An arginine stood out on one helix of the target, the UPF0102 protein M2299_003213 from Pseudomonadota. In the starting complex with an antibody Fv, it formed salt bridges to an aspartate and a glutamate of the binder, while a binder leucine and, despite the like charge, a binder arginine lay against it. All structures and binding effects described here were computed, and none was measured.

Target sequence: MVAEHLQRGSAVETAAEQHLQQAGLQPRARNVRYRGGELDLVMDDAGTVVFVEVRYRARQDFGGGAASVDPRKCRRLIHAAQLYLQEHPAVANAPCRFDVVEATGEPPQLHWLRDAFRLDDC

Starting Fv: VH: EVQLVQSGAEVKKPGASVKVSCKASGYTFTNYGISWVRQAPGQRLEWMGYIYPGDGKTKYNEKFTGRVTITRDTSASTAYMELSSLRSEDTAVYYCARGLGNPQLARLGAFAYWGQGTLVTVSS VL: DIQMTQSPSSLSASVGDRVTITCRASQDIDFELNWYQQKPGKAPKLLLYYSDYLQSGVPSRFSGSGSGTDYTLTISSLQPEDFATYFCQQYLKRPFTFGGGTKVEIK

This is the structural model for those sequences.
Amino acid sequence: MVAEHLQRGSAVETAAEQHLQQAGLQPRARNVRYRGGELDLVMDDAGTVVFVEVRYRARQDFGGGAASVDPRKCRRLIHAAQLYLQEHPAVANAPCRFDVVEATGEPPQLHWLRDAFRLDDC
Amino acid sequence: EVQLVQSGAEVKKPGASVKVSCKASGYTFTNYGISWVRQAPGQRLEWMGYIYPGDGKTKYNEKFTGRVTITRDTSASTAYMELSSLRSEDTAVYYCARGLGNPQLARLGAFAYWGQGTLVTVSS
Amino acid sequence: DIQMTQSPSSLSASVGDRVTITCRASQDIDFELNWYQQKPGKAPKLLLYYSDYLQSGVPSRFSGSGSGTDYTLTISSLQPEDFATYFCQQYLKRPFTFGGGTKVEIK
Repeated sequence: MVAEHLQRGSAVETAAEQHLQQAGLQPRARNVRYRGGELDLVMDDAGTVVFVEVRYRARQDFGGGAASVDPRKCRRLIHAAQLYLQEHPAVANAPCRFDVVEATGEPPQLHWLRDAFRLDDC
Repeated sequence: EVQLVQSGAEVKKPGASVKVSCKASGYTFTNYGISWVRQAPGQRLEWMGYIYPGDGKTKYNEKFTGRVTITRDTSASTAYMELSSLRSEDTAVYYCARGLGNPQLARLGAFAYWGQGTLVTVSS
Repeated sequence: DIQMTQSPSSLSASVGDRVTITCRASQDIDFELNWYQQKPGKAPKLLLYYSDYLQSGVPSRFSGSGSGTDYTLTISSLQPEDFATYFCQQYLKRPFTFGGGTKVEIK
């Protein structure tokens, strides 16, 4: 049970990365961890650094939709992104954005929300 | 090197207005928000508001509603703070400050870069 | 508005002492707290952000800790250049608010 849950989460992240690559984004990093936050996927979109949150929901019929705003999670994502850019000087001043990929059901169906977080949403 | 250089000290009478400038250099001006923060003698620092120079959007501390206006001139890489209806309590050093990090991270009350400060004295 | 309360308002210490300064917020600020140093006639200098991350160029003798409403700045071994006023600031919610400051004087 625990192994299956972890394997499903990893498989969903891989599917999300592939989906974004098919749209022309290039991978930079995956599962980047800091004290106070973590980043699921980091992608490059023509010079823009894209931080991607991957979410999975097993049940599509209890709702879906745009990324729900969890202010604490949003602030932790912004914090982790700041640290990532500080560690990568070549892109420290590059444009960036936050996207969400939601996966629902089995097999998972992906919904990509471009530019899903703004400063004021946190 | 990031630098914020402010206009010089001013002496004003009650009821007048003051406009303080903050010229930025060493970075892309339109990518980062600029805040204005003041410090009256012996008092704590007080955030007045910010502007995002790229789109000109502002947010203000409601304490100053109706009296503070923050603007910018992108061609001059300069932000401005204008405070109207001056009172003696407005005597303070006024600072401009830039946040830490990338523009999308500029939810930023982490003021990493500061101007040298501008003393505004309001006296009869 | 989120009120920030610092203590002590002043302290005296000797070179080499360990100094602690506390900051309390009127509500949970979820680590969104900065520490600044200010010397007379100078602009503030950012020391720490997100409660405990060192700003570039700040000596490692400065450290932060805390959570929720209660945060601490520690100077592990006070140096002559460290006498100044220190203050905290929250950035969880606008307006961003500052503590009243702690003046550190060297004996």

Binder residues carry HC or LC for the heavy or light chain, and residues without a prefix are the target's. Numbering is sequential along each chain. That arginine was R75, and with R72 and R76 it faced the acidic CDR-L1. CDR-L2 covered R35 and H79, while CDR-H3 reached from Q82 toward F98. The starting design served as the first reference, and mutations were carried forward only when a mutant replaced the reference.

The first mutant combined HC K57→Y, HC Q104→L and LC E32→Y. HC K57 had no lasting contact, HC Q104 hydrogen-bonded to the C96 backbone, and LC E32 paired with R75. The predicted grip on the target loosened. No reliable pose emerged, so the loss of the hydrogen bond and salt bridge was only a plausible cause.

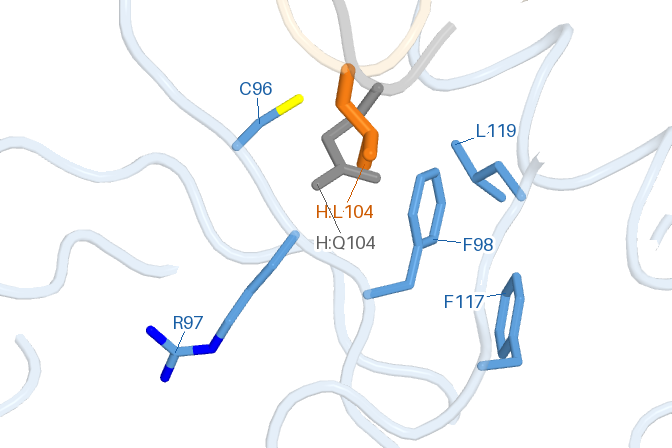
HC Q104→L near C96, F98 and L119, with the old side chain in gray, the new one in orange and target residues in blue. Each close-up shows one of several predicted models, with close polar atoms joined by dashes; only those that persist from model to model count as bonds in the text.

HC A106→I enlarged a CDR-H3 residue that only grazed L119. Predicted binding remained comparable, and the alanine stayed. The isoleucine also just brushed L119, so its bulk apparently added little, although HC R107 now rested on I78.

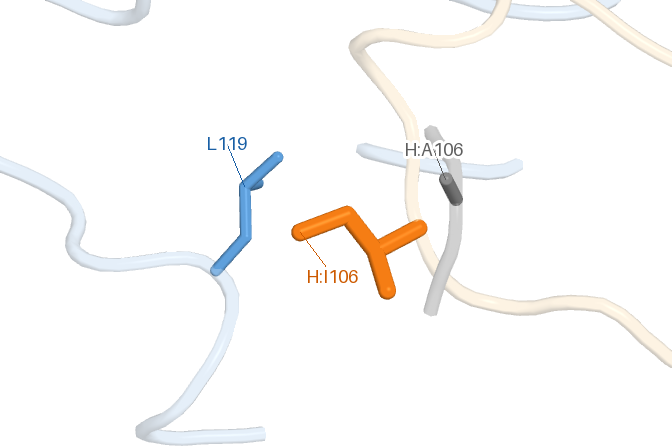
HC A106→I beside L119.

Next came HC N31→S, HC L100→Q and HC Q104→F. HC N31 in CDR-H1 had no steady partner, HC L100 skimmed Q82 and Q86, and HC Q104 had its bond to the C96 backbone. The calculation placed this mutant far above the reference, which it replaced. HC F104 lay against A94 and P95, whereas HC S31 and HC Q100 made little or no contact. The HC N102 backbone bonded to Q82, HC P103 met N93 and HC R107 met I78, though HC Y32 lost its bond to N93. Covering nonpolar surface with a phenyl ring was a likely benefit, but the three mutations shared the credit.

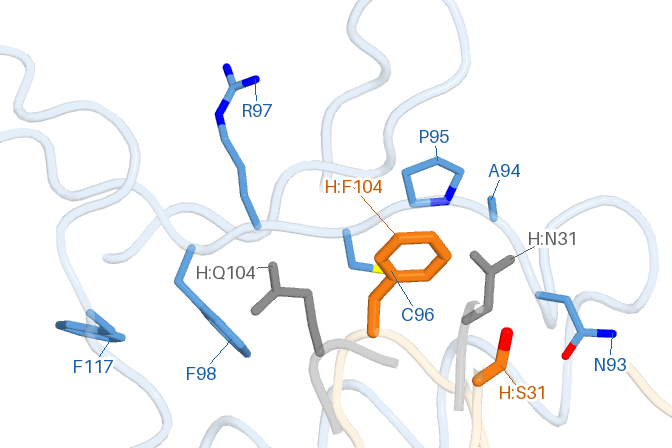
HC Q104→F and HC N31→S with the target stretch from N93 to F98.

LC D28→S, LC E32→K and LC Y49→D altered, respectively, a now marginal contact with R72, the salt bridge to R75 and a framework hydrogen bond to Q86. The modelled hold was far looser, and the complex could not be placed with confidence. A lysine facing R75 would turn attraction into repulsion, which may have contributed.

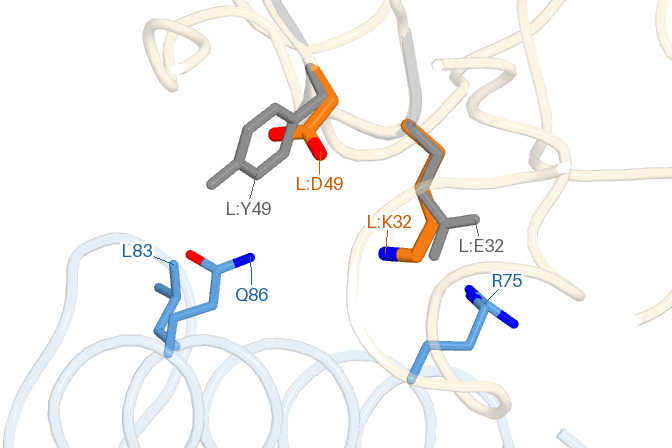
LC Y49→D and LC E32→K laid onto the earlier design's pose, with R75, L83 and Q86.

HC F104→H changed only the ring lying on A94 and P95. The computed grip loosened. Histidine kept P95 but not A94, suggesting that a smaller, more polar ring suited this surface less well than phenylalanine did.

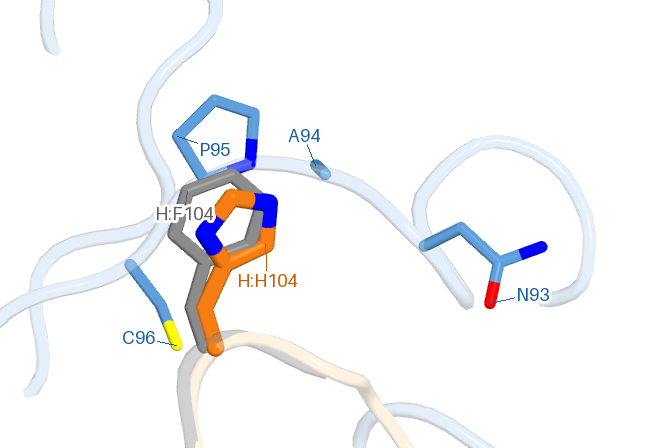
HC F104→H against N93, A94, P95 and C96.

LC D28→Y, also made alone, replaced the aspartate at the fringe of R72. Predicted binding deteriorated. The tyrosine did pack against R72, and LC F31 and LC S51 picked up R35. However, LC D30 lost its packing on R72 and its salt bridge to R75, and LC D52 no longer packed against R35. The ring seemed to gain its contact at the expense of the surrounding charge network.

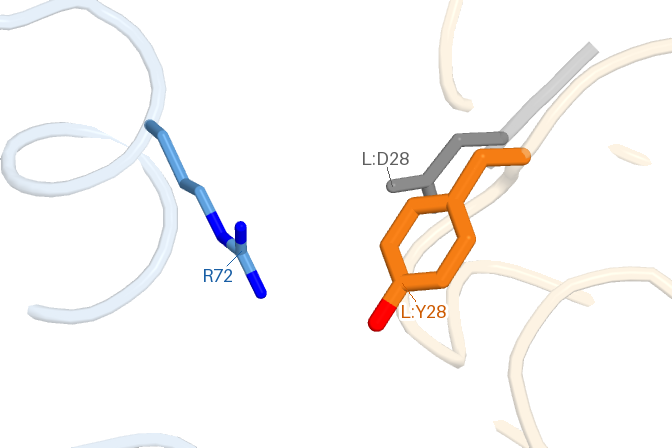
LC D28→Y beside R72.

Another mutant carried HC F104→W, LC Y49→K and LC L92→P. The old residues had covered A94 and P95, bonded to Q86 and leaned on R75, respectively. The prediction put it below the reference. Tryptophan packed only against P95, and the new light-chain residues scarcely reached their partners. LC D30 also lost its bridge to R75. New light-chain contacts with R35, G36 and R75 apparently did not make up for these scattered losses.

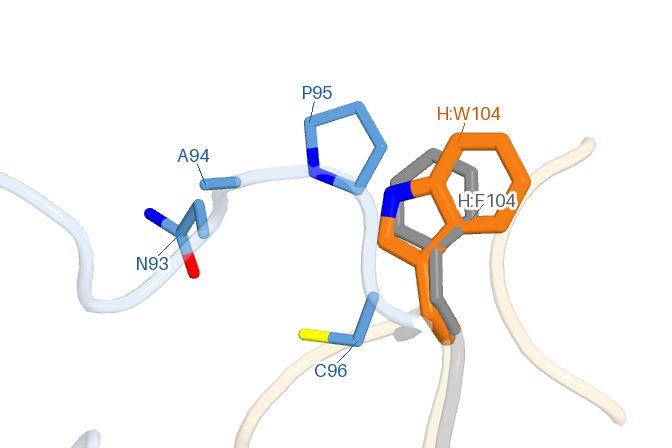
HC F104→W with N93, A94, P95 and C96.

HC P103→Q, LC Y49→L and LC Y53→S removed a proline resting on N93 and two tyrosines. LC Y49 had bonded to Q86, while LC Y53 had bonded to the R35 backbone and lain across R35, H79 and L83. The expected hold was looser. HC Q103 found no stable partner, the leucine and serine made only glancing contacts, and the HC N102 backbone let go of Q82. Neither replacement could offer both a tyrosine's ring and its hydroxyl, which probably mattered.

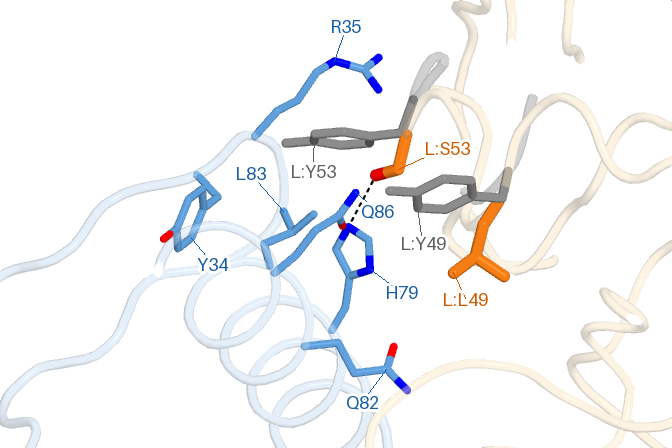
LC Y53→S and LC Y49→L among R35, H79, Q82, L83 and Q86.

HC F104→L, LC Y49→F and LC Y53→D changed the same two tyrosines along with the ring on A94 and P95. The predicted grip loosened greatly. There was no trustworthy pose to inspect, but phenylalanine lacks the hydroxyl that had reached Q86, and aspartate would be a poor substitute for a ring against H79 and L83.

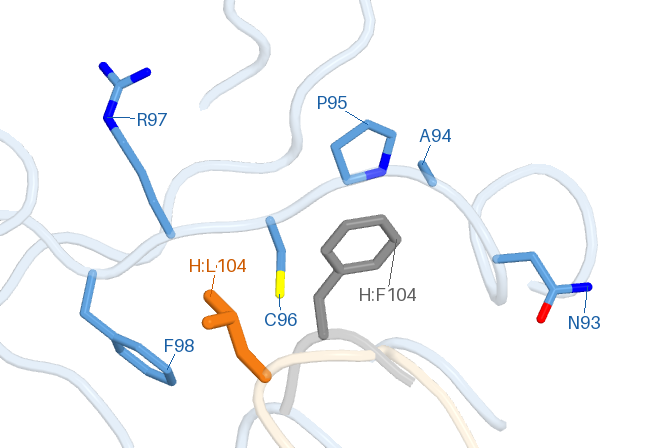
HC F104→L beside target residues N93 to F98.

HC F104→V came with LC F31→E and LC Y53→L. Besides the rings on A94 and P95 and on R35, H79 and L83, this replaced a CDR-L1 phenylalanine that hardly touched R35 and R76. Modelled binding deteriorated sharply, even though each new residue found a partner: valine met C96, glutamate paired with R35, and leucine kept H79 and L83. The old packing on A94 and P95 and the tyrosine's hold on R35 were gone, as were neighbouring contacts with Q82, N93 and R35. Those losses presumably outweighed the new salt bridge.

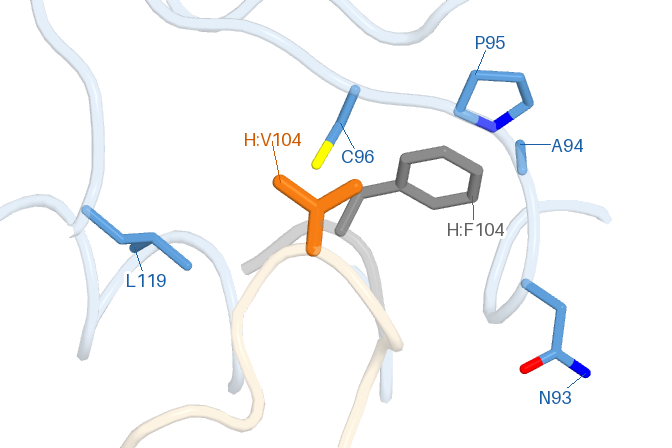
HC F104→V with A94, P95, C96 and L119.

HC P103→S exchanged only the CDR-H3 proline that sat on N93. The calculation ranked it above the reference, and it was carried forward. The serine had no steady contact of its own, and backbone bonds from HC N102 and HC L105 to Q82 disappeared. In return, HC S31 packed against N93, HC Y32 regained its bond to N93, and HC A106 settled on L119. The benefit looked indirect, perhaps because a loop freed from proline's constraint could seat differently.

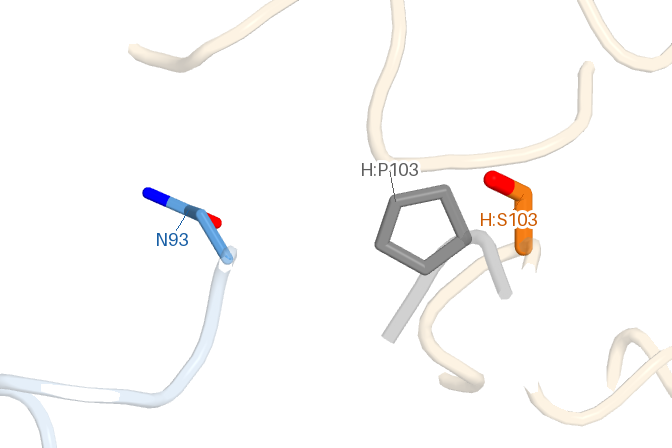
HC P103→S beside N93.

On that background came HC S31→R, HC N102→V and HC F104→M. The serine had packed on N93 and bonded to its backbone, the asparagine had touched L85 and bonded to the backbones of A92 and A94, and the phenylalanine had covered A94 and P95. The computed hold was looser. Arginine kept the bond to N93, valine packed on L85 and A92 without hydrogen bonds, and methionine held only P95. Contacts with I78, L119 and C122 were lost too. Valine's inability to bond as the asparagine amide had was one likely cost.

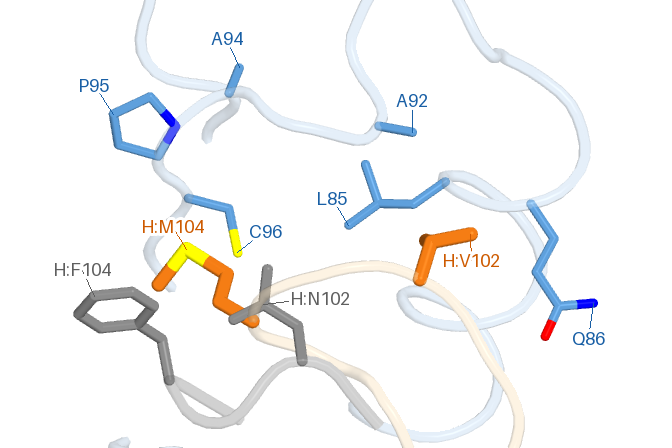
HC N102→V and HC F104→M near L85, A92, A94 and P95, with the old binder laid onto the new pose.

HC F104→Y, LC D52→S and LC Y53→K added a hydroxyl to the ring on A94 and P95 and replaced both the aspartate paired with R35 and the tyrosine beside it. The predicted grip loosened a great deal. The binder shifted, with HC Y104 and HC Y52 now on R118 and HC Y50 on D120, while contacts with N93 and L85 were lost. Neither new light-chain residue engaged the target, so losing the anchor at R35 may have let the Fv slide.

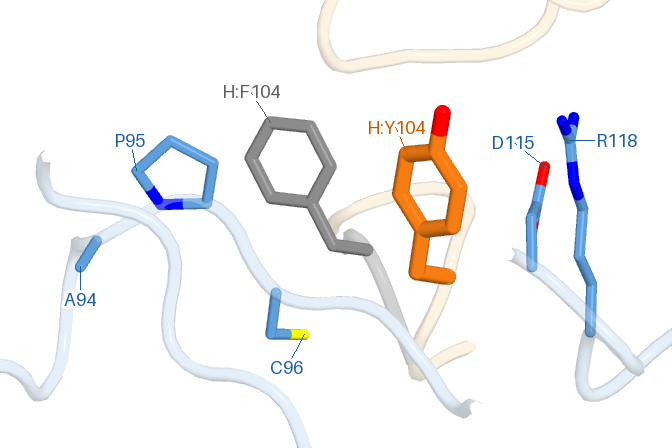
HC F104→Y with A94, P95, C96, D115 and R118.

HC L105→S, LC D52→S and LC L92→V affected a leucine nestled among A81, Q82, C96 and F98, the salt bridge to R35, and the packing on R75. Expected binding deteriorated severely, and no dependable pose was found. A small polar residue would leave the largely nonpolar pocket unfilled, though its effect could not be separated from the others.

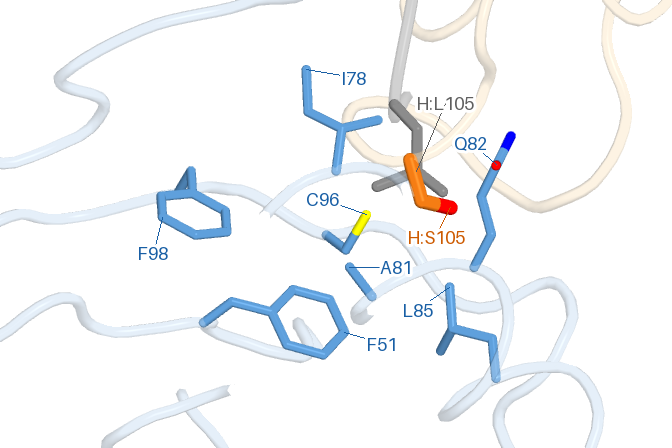
HC L105→S among F51, I78, A81, Q82, L85, C96 and F98.

HC L105→I, HC A106→W and HC L108→G changed that same pocket leucine, the alanine on L119 and a leucine with no lasting contact. The prediction placed this mutant above the reference, and all three mutations were kept. Isoleucine retained Q82, C96 and F98, tryptophan merely grazed L119, and glycine had no steady partner. HC K59 and LC R94 both formed salt bridges to D120, and HC R107 packed against L119. Packing on A94 and G36 and a bond to the C122 backbone were given up. A reshaped CDR-H3 may have brought the target's C-terminal end within reach, but no single mutation could be credited.

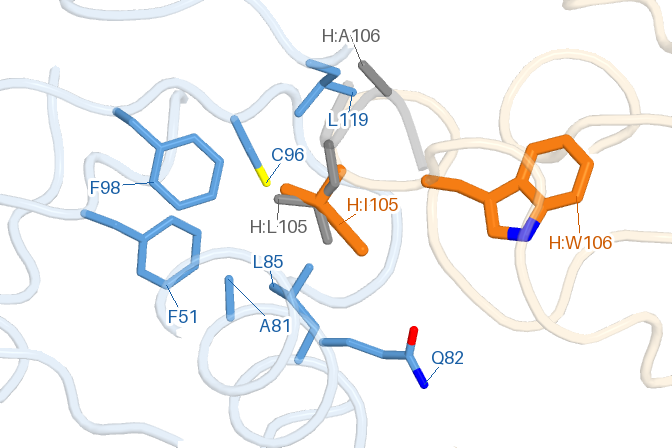
HC L105→I and HC A106→W with A81, Q82, C96, F98 and L119.

That mutant was the best design overall, with a confidently modelled interface and far better predicted binding than the start. It carried HC N31→S, HC L100→Q, HC P103→S, HC Q104→F, HC L105→I, HC A106→W and HC L108→G, with the light chain unchanged.

Final Fv: VH: EVQLVQSGAEVKKPGASVKVSCKASGYTFTSYGISWVRQAPGQRLEWMGYIYPGDGKTKYNEKFTGRVTITRDTSASTAYMELSSLRSEDTAVYYCARGQGNSFIWRGGAFAYWGQGTLVTVSS VL: DIQMTQSPSSLSASVGDRVTITCRASQDIDFELNWYQQKPGKAPKLLLYYSDYLQSGVPSRFSGSGSGTDYTLTISSLQPEDFATYFCQQYLKRPFTFGGGTKVEIK

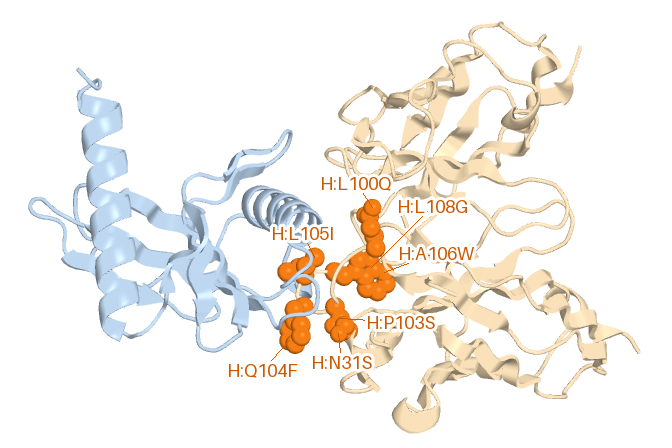
The whole final complex, with the target in pale blue, the binder in pale orange and side chains that differ from the start as orange spheres.

Against this target, the predictions favored a hydrophobic CDR-H3 tip next to an acidic, tyrosine-rich light chain. The tip did best with phenylalanine at HC 104 over P95, isoleucine or leucine at HC 105 toward C96 and F98, asparagine at HC 102 for the target backbone, and serine over proline at HC 103. The best model had carboxylates at LC 30 and LC 32 for the arginines around R75 and at LC 52 for R35, tyrosines at LC 49 and LC 53, leucine at LC 92, and basic residues at HC 59 and LC 94 for D120. Histidine at HC 104 and tyrosine at LC 28 were each disfavored on their own. On the less direct evidence of combined mutations, the predictions also argued against other replacements for HC F104, a small polar residue at HC 105, and removing the light chain's contacting acids or tyrosines.